# Tuning a minibinder against a bacterial Dabb family protein

The target, a bacterial Dabb family protein: MIRHVIMLKLHEFADGCDKQTNARRVKEMMEAMRGNVAGLHSFEVGINQLDGPQAFDVVLISTLESWEALEAYRVHPLHLEVVELLKKVRSDRVVVDWEIAAT

The starting design, a 68-residue minibinder: QERRYSRRELIRLIRDLYQEMASLSSVYRDIPVPEGESDRFLQRIYRVLRAVAAALRRRRARRARRQQ

This is the structural model for those sequences.
């Protein structure tokens, strides 16, 4: 199995909304993928609650069935819809992908 | 220059690309075509899928050469 973790930093104002509103929009759109993407097992979205100079704003923690399932996930229409919003509102994105044991 | 397609043409092209991708790898089976989305979003999907399908075809060809 593959663990896929991304962290997003959002602009203070983008797409007509403040950062807090855009974080909720991103989370809601990401939540639409839960249970609707083949090969997506676990799925958790968090909005940061502790401010700080190194803090990011949104985290996605997910598990995909395989490296190939991660490829298919990236081109799924629901994921591409999230990408379109993120292009408008994110200022930074970091990612870690690694293999985990199926348990 | 991008070629412009009608909405019906885009949906057909997207469906055909997902079907081809599924023939190259089973992980692409059962991905729904988002027929209710905007024309701009459908064009975006089409561009992404063209690139991915091309990459899958190249990967298949490299594998076939190594097995000869």
């Amino acid at each position: 199995m593959i663990r896929h973790v991304i962290m997003l930093k959002l602009h203070e104002f983008a797409d007509g909304c403040d950062k807090q509103t855009n974080a909720r929009r991103v989370k809601e759109m990401m939540e639409a993928m839960r249970g609707n993407v083949a090969g997506l097992h676990s799925f958790e979205v968090g909005i940061n609650q502790l401010d700080g100079p190194q803090a990011f704003d949104v985290v996605l923690i997910s598990t995909l069935e395989s490296w190939e399932a991660l490829e298919a996930y990236r081109v799924h229409p629901l994921h591409l819809e999230v990408v379109e919003l993120l292009k408008k509102v994110r200022s930074d994105r970091v990612v870690v992908d690694w293999e985990i044991a199926a348990t | 220059q991008e070629r412009r397609y009608s909405r019906r043409e885009l949906i057909r092209l997207i469906r055909d690309l997902y079907q081809e991708m599924a023939s190259l790898s089973s992980v692409y089976r059962d991905i729904p075509v988002p027929e209710g989305e905007s024309d701009r979003f459908l064009q975006r999907i089409y561009r992404v899928l063209r690139a991915v399908a091309a990459a899958l075809r190249r990967r298949r060809a490299r594998r076939a050469r190594r097995q000869q």

The site is a mostly helical stretch of the target. Ala72, Val75, Pro77 and Leu80 offer nonpolar surface around His76, while Glu68, Glu71, Glu81 and Glu84 make the flanks acidic. The binder meets it with two helices and the long loop between them.

All structures and binding changes here come from computer prediction, and none from laboratory measurement. Each step makes one or more swaps in the template, the best binder so far, and they carry forward only if the result ranks better.

## 1. What do V48I, V52A and A55R do together?

In the binder's second helix, Val48 rests on target Val75, Val52 grazes it, and Ala55 has no steady contact. The result is a large predicted gain and becomes the template.

Ile48 reaches target Leu80 as well as Val75, Ala52 still grazes Val75, and Arg55 forms a salt bridge with Glu71. Binder Ser25 and Arg60 also engage target Glu68. Fuller nonpolar packing and charge pairing probably help, though no single swap can take the credit.

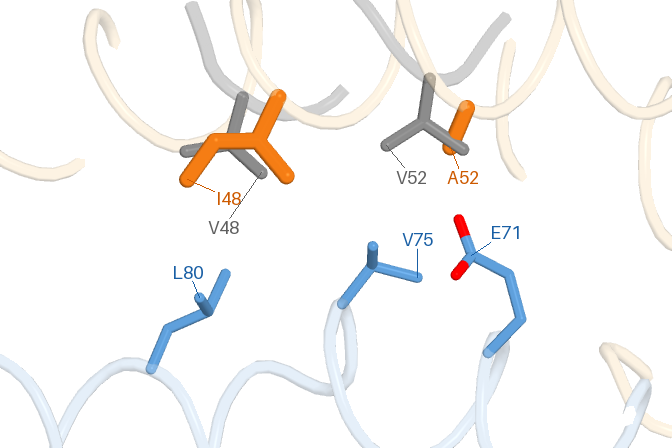
V48I and V52A near target Glu71, Val75 and Leu80, with old side chains gray, new ones orange and target residues blue. In every panel, a dashed line is a polar contact in that particular model; only those that persist from model to model count as bonds in the text.

## 2. How do Y18R, A52V and R55M fare?

Tyr18, in the first helix, hydrogen-bonds to the backbone of target Val75 and leans on Pro77. Ala52 skims Val75, and Arg55 pairs with target Glu71. The variant ranks far worse.

It cannot be placed reliably on the target. Giving up both an aromatic contact and a salt bridge is a plausible cause.

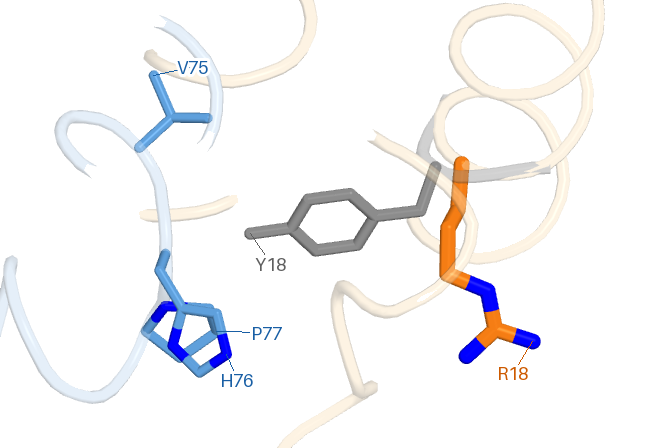
Y18R beside target Val75, His76 and Pro77.

## 3. What does F41Y change?

Phe41, in the second helix, lies against target Leu80, Glu81 and Glu84. With tyrosine there, the binder is predicted to bind far more weakly.

No dependable arrangement emerges. The only addition is a hydroxyl, which suggests that this spot poorly tolerates extra length or polarity at the ring's tip.

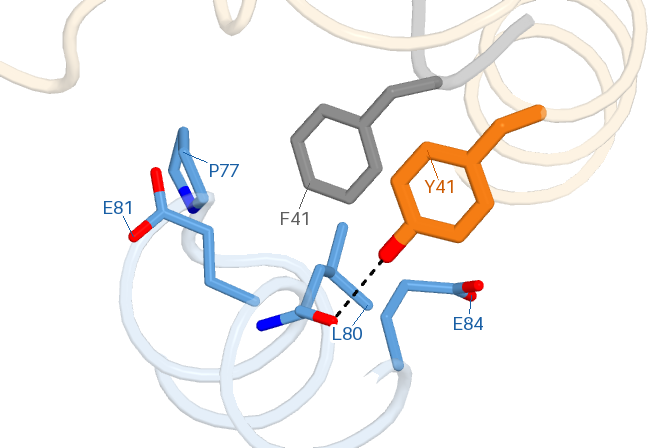
F41Y among target Pro77, Leu80, Glu81 and Glu84.

## 4. Does L56V make a difference?

Leu56, farther along the second helix, only brushes target Glu68. The swap is computed to be favorable and joins the template.

Val56 has no steady contact, and the salt bridge to Glu68 passes from binder Arg60 to Arg59. Any benefit is probably indirect, perhaps from a small adjustment in how the helix sits.

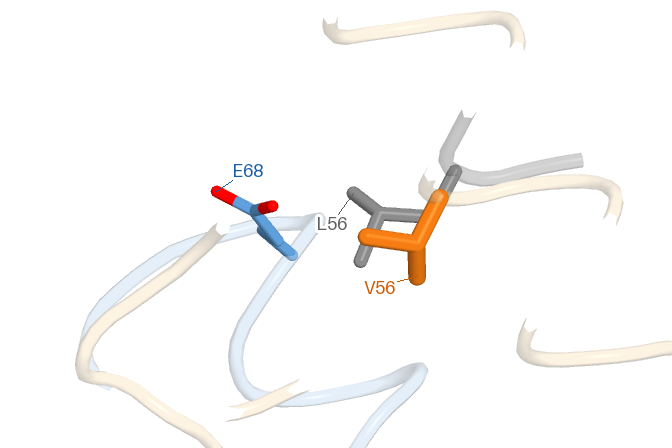
L56V near target Glu68.

## 5. How does F41Y behave in the updated template?

With Val56 in place, Phe41 still covers target Leu80, Glu81 and Glu84. The swap again brings a large predicted loss.

This time Tyr41 hydrogen-bonds to the backbone of Leu80 and Glu81, but it stops packing against Leu80, and binder Ile48 comes off target Val75. The new hydrogen bonds apparently cannot repay the lost nonpolar contact, perhaps because the hydroxyl must shed water to make them.

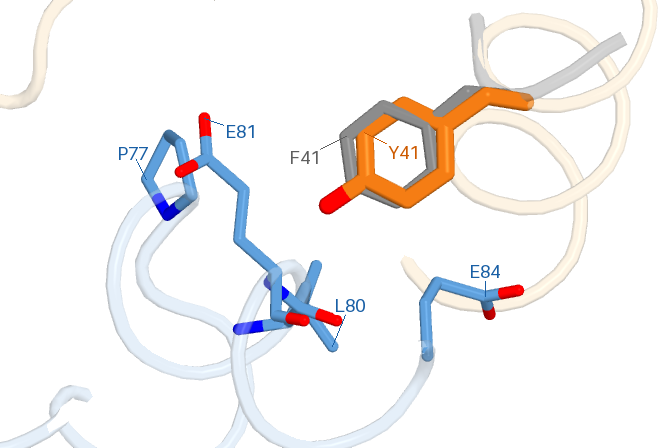
F41Y with target Pro77, Leu80, Glu81 and Glu84.

## 6. What follows from V27A?

Val27, in the binder's loop, sits against target Glu68, Ala69 and Ala72. The alanine version is predicted to bind more tightly and becomes the template.

Ala27 keeps only the Glu68 contact, but its neighbors gain. Binder Arg29 now touches target Ala38 and forms a salt bridge with Glu65, while binder Pro32 meets target His76. A smaller side chain may let the rest of the loop settle closer.

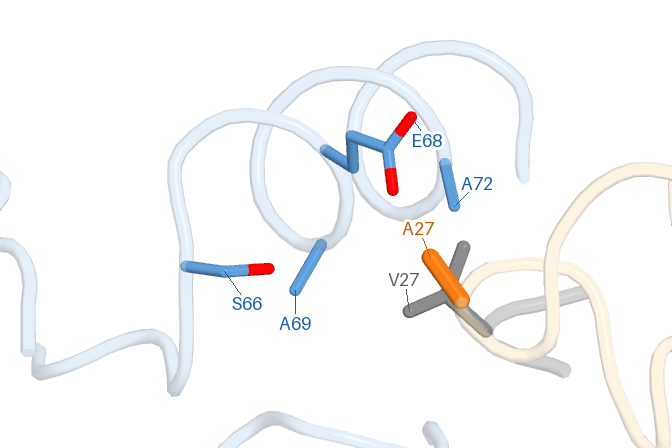
V27A beside target Ser66, Glu68, Ala69 and Ala72.

## 7. What happens with P34M?

The loop's Pro34 rests against target Pro77. Methionine is computed to be strongly unfavorable.

Met34 still packs against Pro77, so the contacts do not explain the result. Proline restricts the backbone, and the loop may depend on that stiffness.

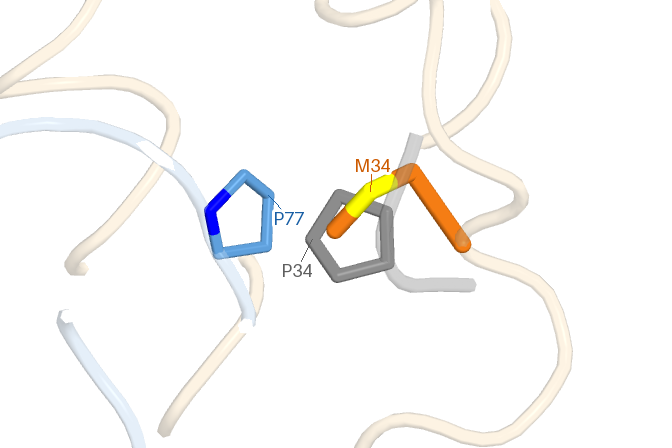
P34M next to target Pro77.

## 8. Where do R29L, I45V and R59I lead?

Arg29 contacts target Ala38 and Glu65. In the second helix, Ile45 touches target Leu80, and Arg59 bridges to Glu68 and Glu71. The combination ranks far worse.

Val45 holds on to Leu80, but Leu29 and Ile59 find no steady partners. Removing positive charges that face acidic residues is the likeliest cost.

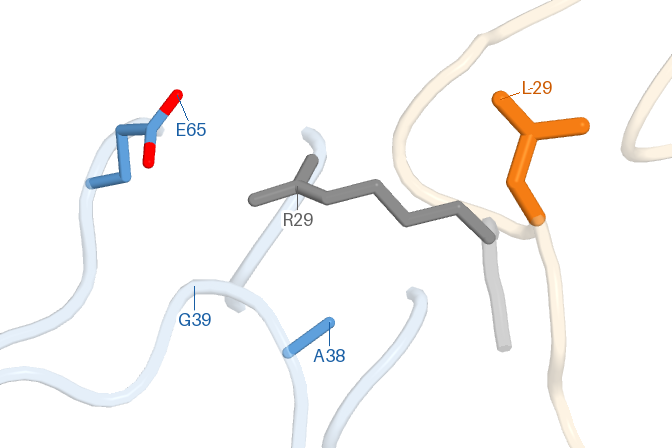
R29L near target Ala38, Gly39 and Glu65.

## 9. What about Y28I, F41Y and R44N?

The loop's Tyr28 lies on target Ala72, and Phe41 on Leu80, Glu81 and Glu84. Nearby, binder Arg44 pairs with Glu84 and touches target Lys87 despite their like charges. The predicted loss is large.

The binder's placement becomes uncertain. F41Y could account for the drop alone, so this step says little about the other swaps.

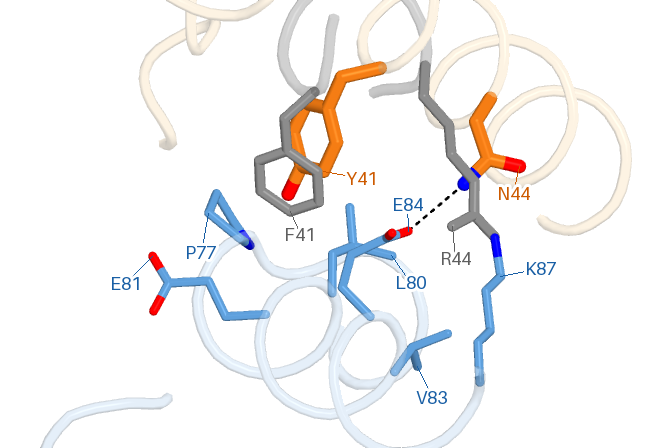
F41Y and R44N with target Leu80, Glu81, Glu84 and Lys87.

## 10. How does the loop respond to E37L?

Binder Glu37 touches target Glu81, putting two negative charges close together. With leucine, the design is predicted to bind much more weakly.

Leu37 makes no steady contact, and the binder shifts on the target. Glutamate may support the loop's shape or suit a water-exposed position, so an apparent charge clash is not always worth removing.

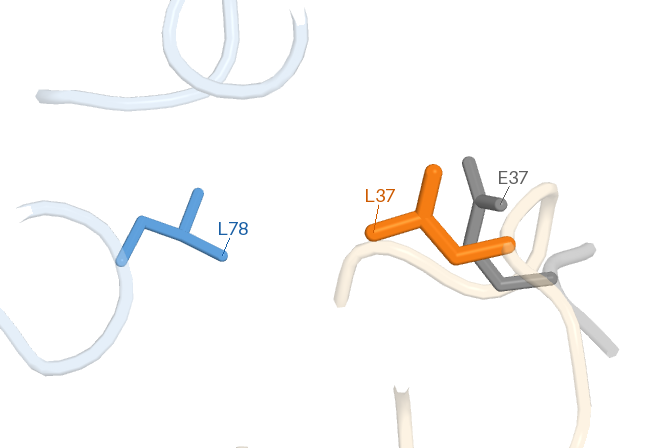
E37L near target Leu78, with the old binder overlaid on the new pose.

## 11. What comes of Y18T, R29E and P32K?

Tyr18 holds target Val75 and Pro77, Arg29 reaches target Ala38 and Glu65, and Pro32 meets target His76. Together the swaps are computed to be highly unfavorable.

The modelled complex is too uncertain to read. Plausibly, threonine is too short to replace tyrosine, Glu29 repels Glu65, and lysine loosens the loop, but these effects cannot be separated.

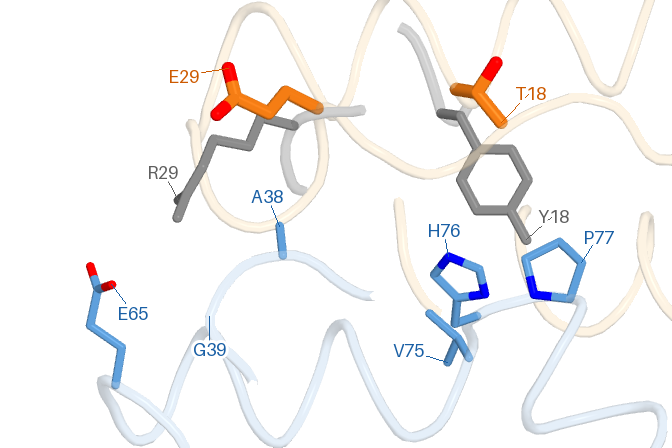
R29E and Y18T with target Ala38, Glu65, Val75 and Pro77.

## 12. What is the effect of I31H?

Ile31, in the middle of the loop, nestles against target His76 and Pro77. Histidine ranks far worse.

No trustworthy binding position is found. A flat, polar ring is probably a poor substitute for branched hydrocarbon against these two target rings.

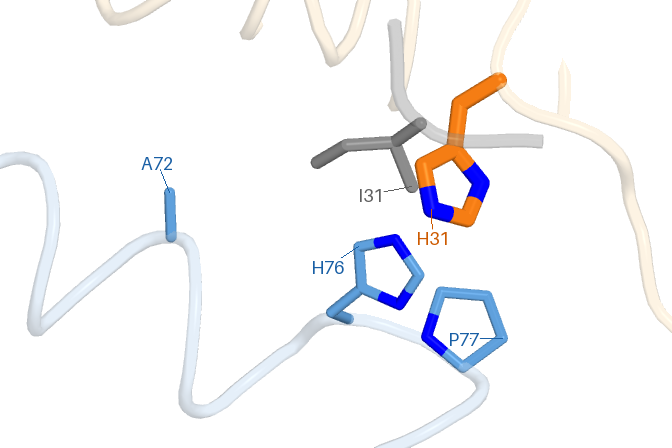
I31H overlaid on the earlier design's pose, with target Ala72, His76 and Pro77.

## 13. How does P34I compare?

This step returns to binder Pro34 and its contact with target Pro77. The outcome is a predicted loss, milder than with methionine.

Ile34 hardly reaches Pro77. Binder Asp30 picks up target Ala38, and binder Pro32 and Ile45 pick up Pro77, but Tyr18 loses its hydrogen bond and Ile31 leaves His76 and Pro77. Both replacements fit the idea that proline organizes the loop.

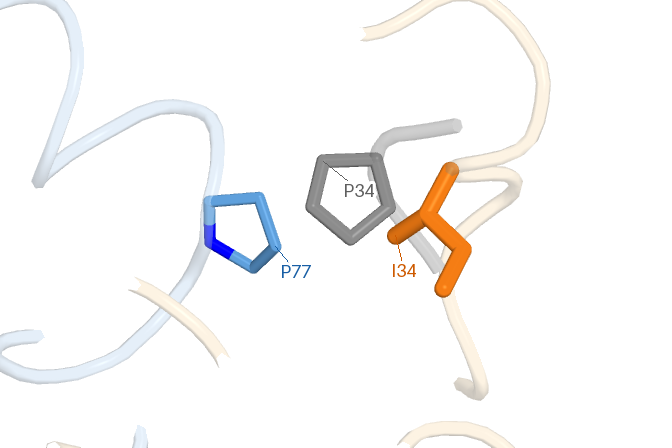
P34I beside target Pro77.

## 14. What does R29L do alone?

Binder Arg29 lies against target Ala38 and pairs with Glu65. The variant is predicted to bind more weakly.

Leu29 merely grazes Ala38 and cannot form the salt bridge. With the swap isolated, arginine's reach and charge appear useful in their own right.

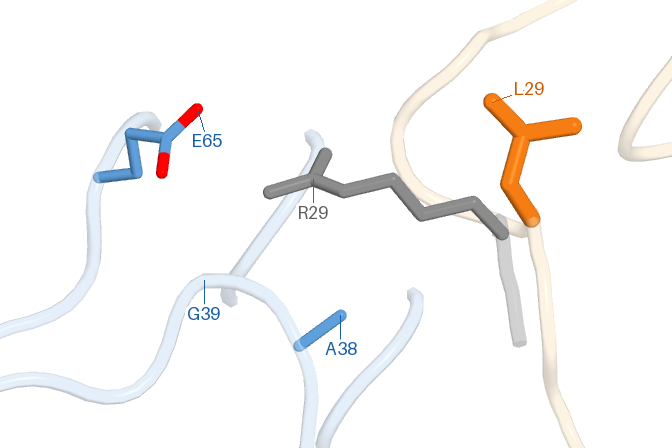
R29L with target Ala38, Gly39 and Glu65.

## 15. How do R29Y, F41I and I48L combine?

Arg29 engages target Ala38 and Glu65, Phe41 spans target Leu80, Glu81 and Glu84, and Ile48 rests on target Val75. This set ranks much worse.

Tyr29 only skims Ala38, Ile41 keeps just Glu84, and Leu48 trades Val75 for Leu80. Binder Glu37 also loses target Glu81. The interface seems to thin in several places at once.

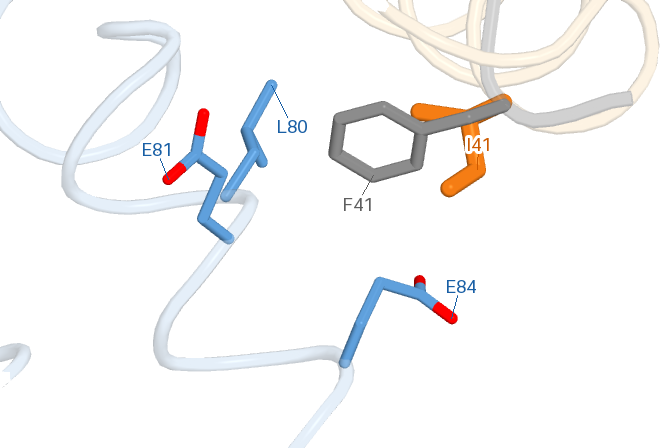
F41I against target Leu80, Glu81 and Glu84.

## 16. What does the charge reversal R63E do?

Arg63, near the end of the second helix, forms a salt bridge with target Glu68. Predicted binding is essentially unchanged, and the template keeps its arginine.

Glu63 has no steady contact, while binder Ile48 regains target Leu80. This bridge may be dispensable because binder Ser25 and Arg59 already engage Glu68.

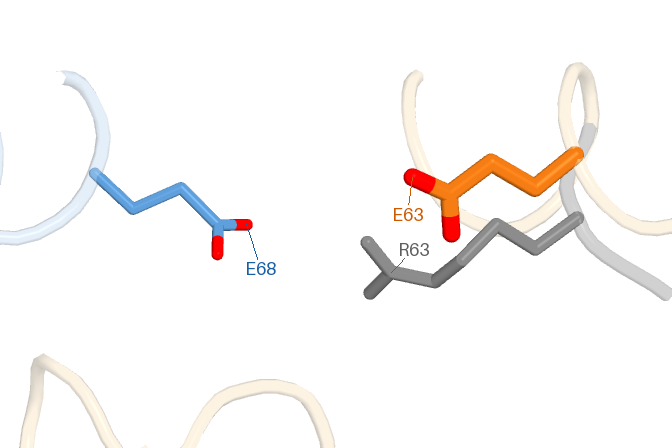
R63E near target Glu68.

## 17. What results from S25L, F41I and R44N?

The loop's Ser25 hydrogen-bonds to target Glu68, Phe41 covers the patch around target Leu80, and Arg44 pairs with target Glu84. The swaps are computed to be very unfavorable.

The prediction settles on no reliable complex. A hydrogen-bonding hydroxyl, an aromatic ring and a positive charge disappear together, and any of them could matter.

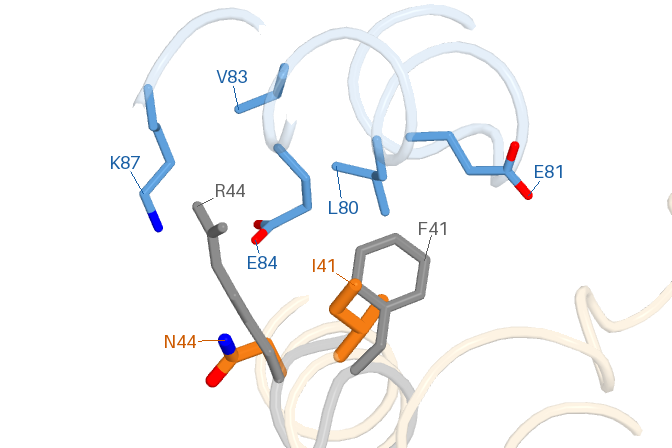
F41I and R44N overlaid on the earlier design's pose, with target Leu80, Glu81, Glu84 and Lys87.

## 18. How do I45A, I48Y and R55A play out?

Ile45 touches target Leu80 and Ile48 touches target Val75, while Arg55 has no steady contact in this template. The design ranks worse.

Ala45 scarcely reaches Leu80, and Ala55 has no lasting partner. Tyr48 leaves Val75 for Leu80 and hydrogen-bonds to target Glu84 and Lys87. Binder Tyr28 gains target Glu71, but Arg29 loses both its partners and Arg59 stops packing against target Glu68. The added polar contacts seem not to offset these losses.

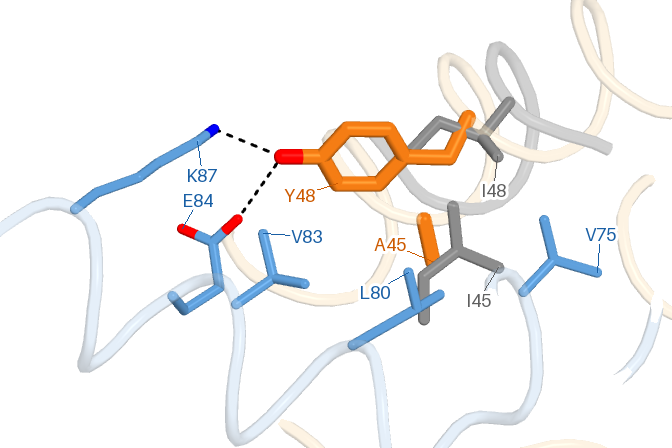
I48Y and I45A among target Val75, Leu80, Glu84 and Lys87.

## What this target wants

The best design carries V27A, V48I, V52A, A55R and L56V. It ranks far better than the start, and its interface is predicted with confidence.

Its sequence: QERRYSRRELIRLIRDLYQEMASLSSAYRDIPVPEGESDRFLQRIYRILRAAAARVRRRRARRARRQQ

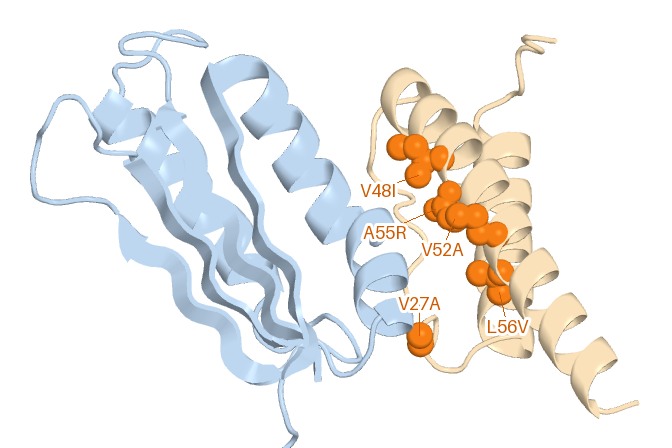
The final complex, with the target pale blue, the binder pale orange and side chains that differ from the start as orange spheres.

The predictions favor nonpolar cover over target Val75, Pro77 and Leu80. On the binder, single swaps support phenylalanine at 41, isoleucine at 31 and proline at 34. Tyr18 adds a ring and a hydrogen bond to the target backbone, while Tyr28, Pro32, Ile45, Ile48 and Leu49 complete the packing, though none of these is tested alone.

Along the acidic flanks, the predictions favor polar and positive partners: binder Arg29 for target Glu65 and, on less direct evidence, Ser25 for Glu68, Arg59 for Glu68 and Glu71, and Arg44 for Glu84. The binder's loop does better with a small alanine at 27 and with Glu37 retained, while position 63 tolerates either charge.

The swaps to avoid, by these predictions, put polar groups at binder positions 31 or 41, replace Pro34, or exchange the charges at 29 and 37 for leucine. Extra hydrogen bonds appear to be a poor trade when they cost nonpolar packing at the center of the site.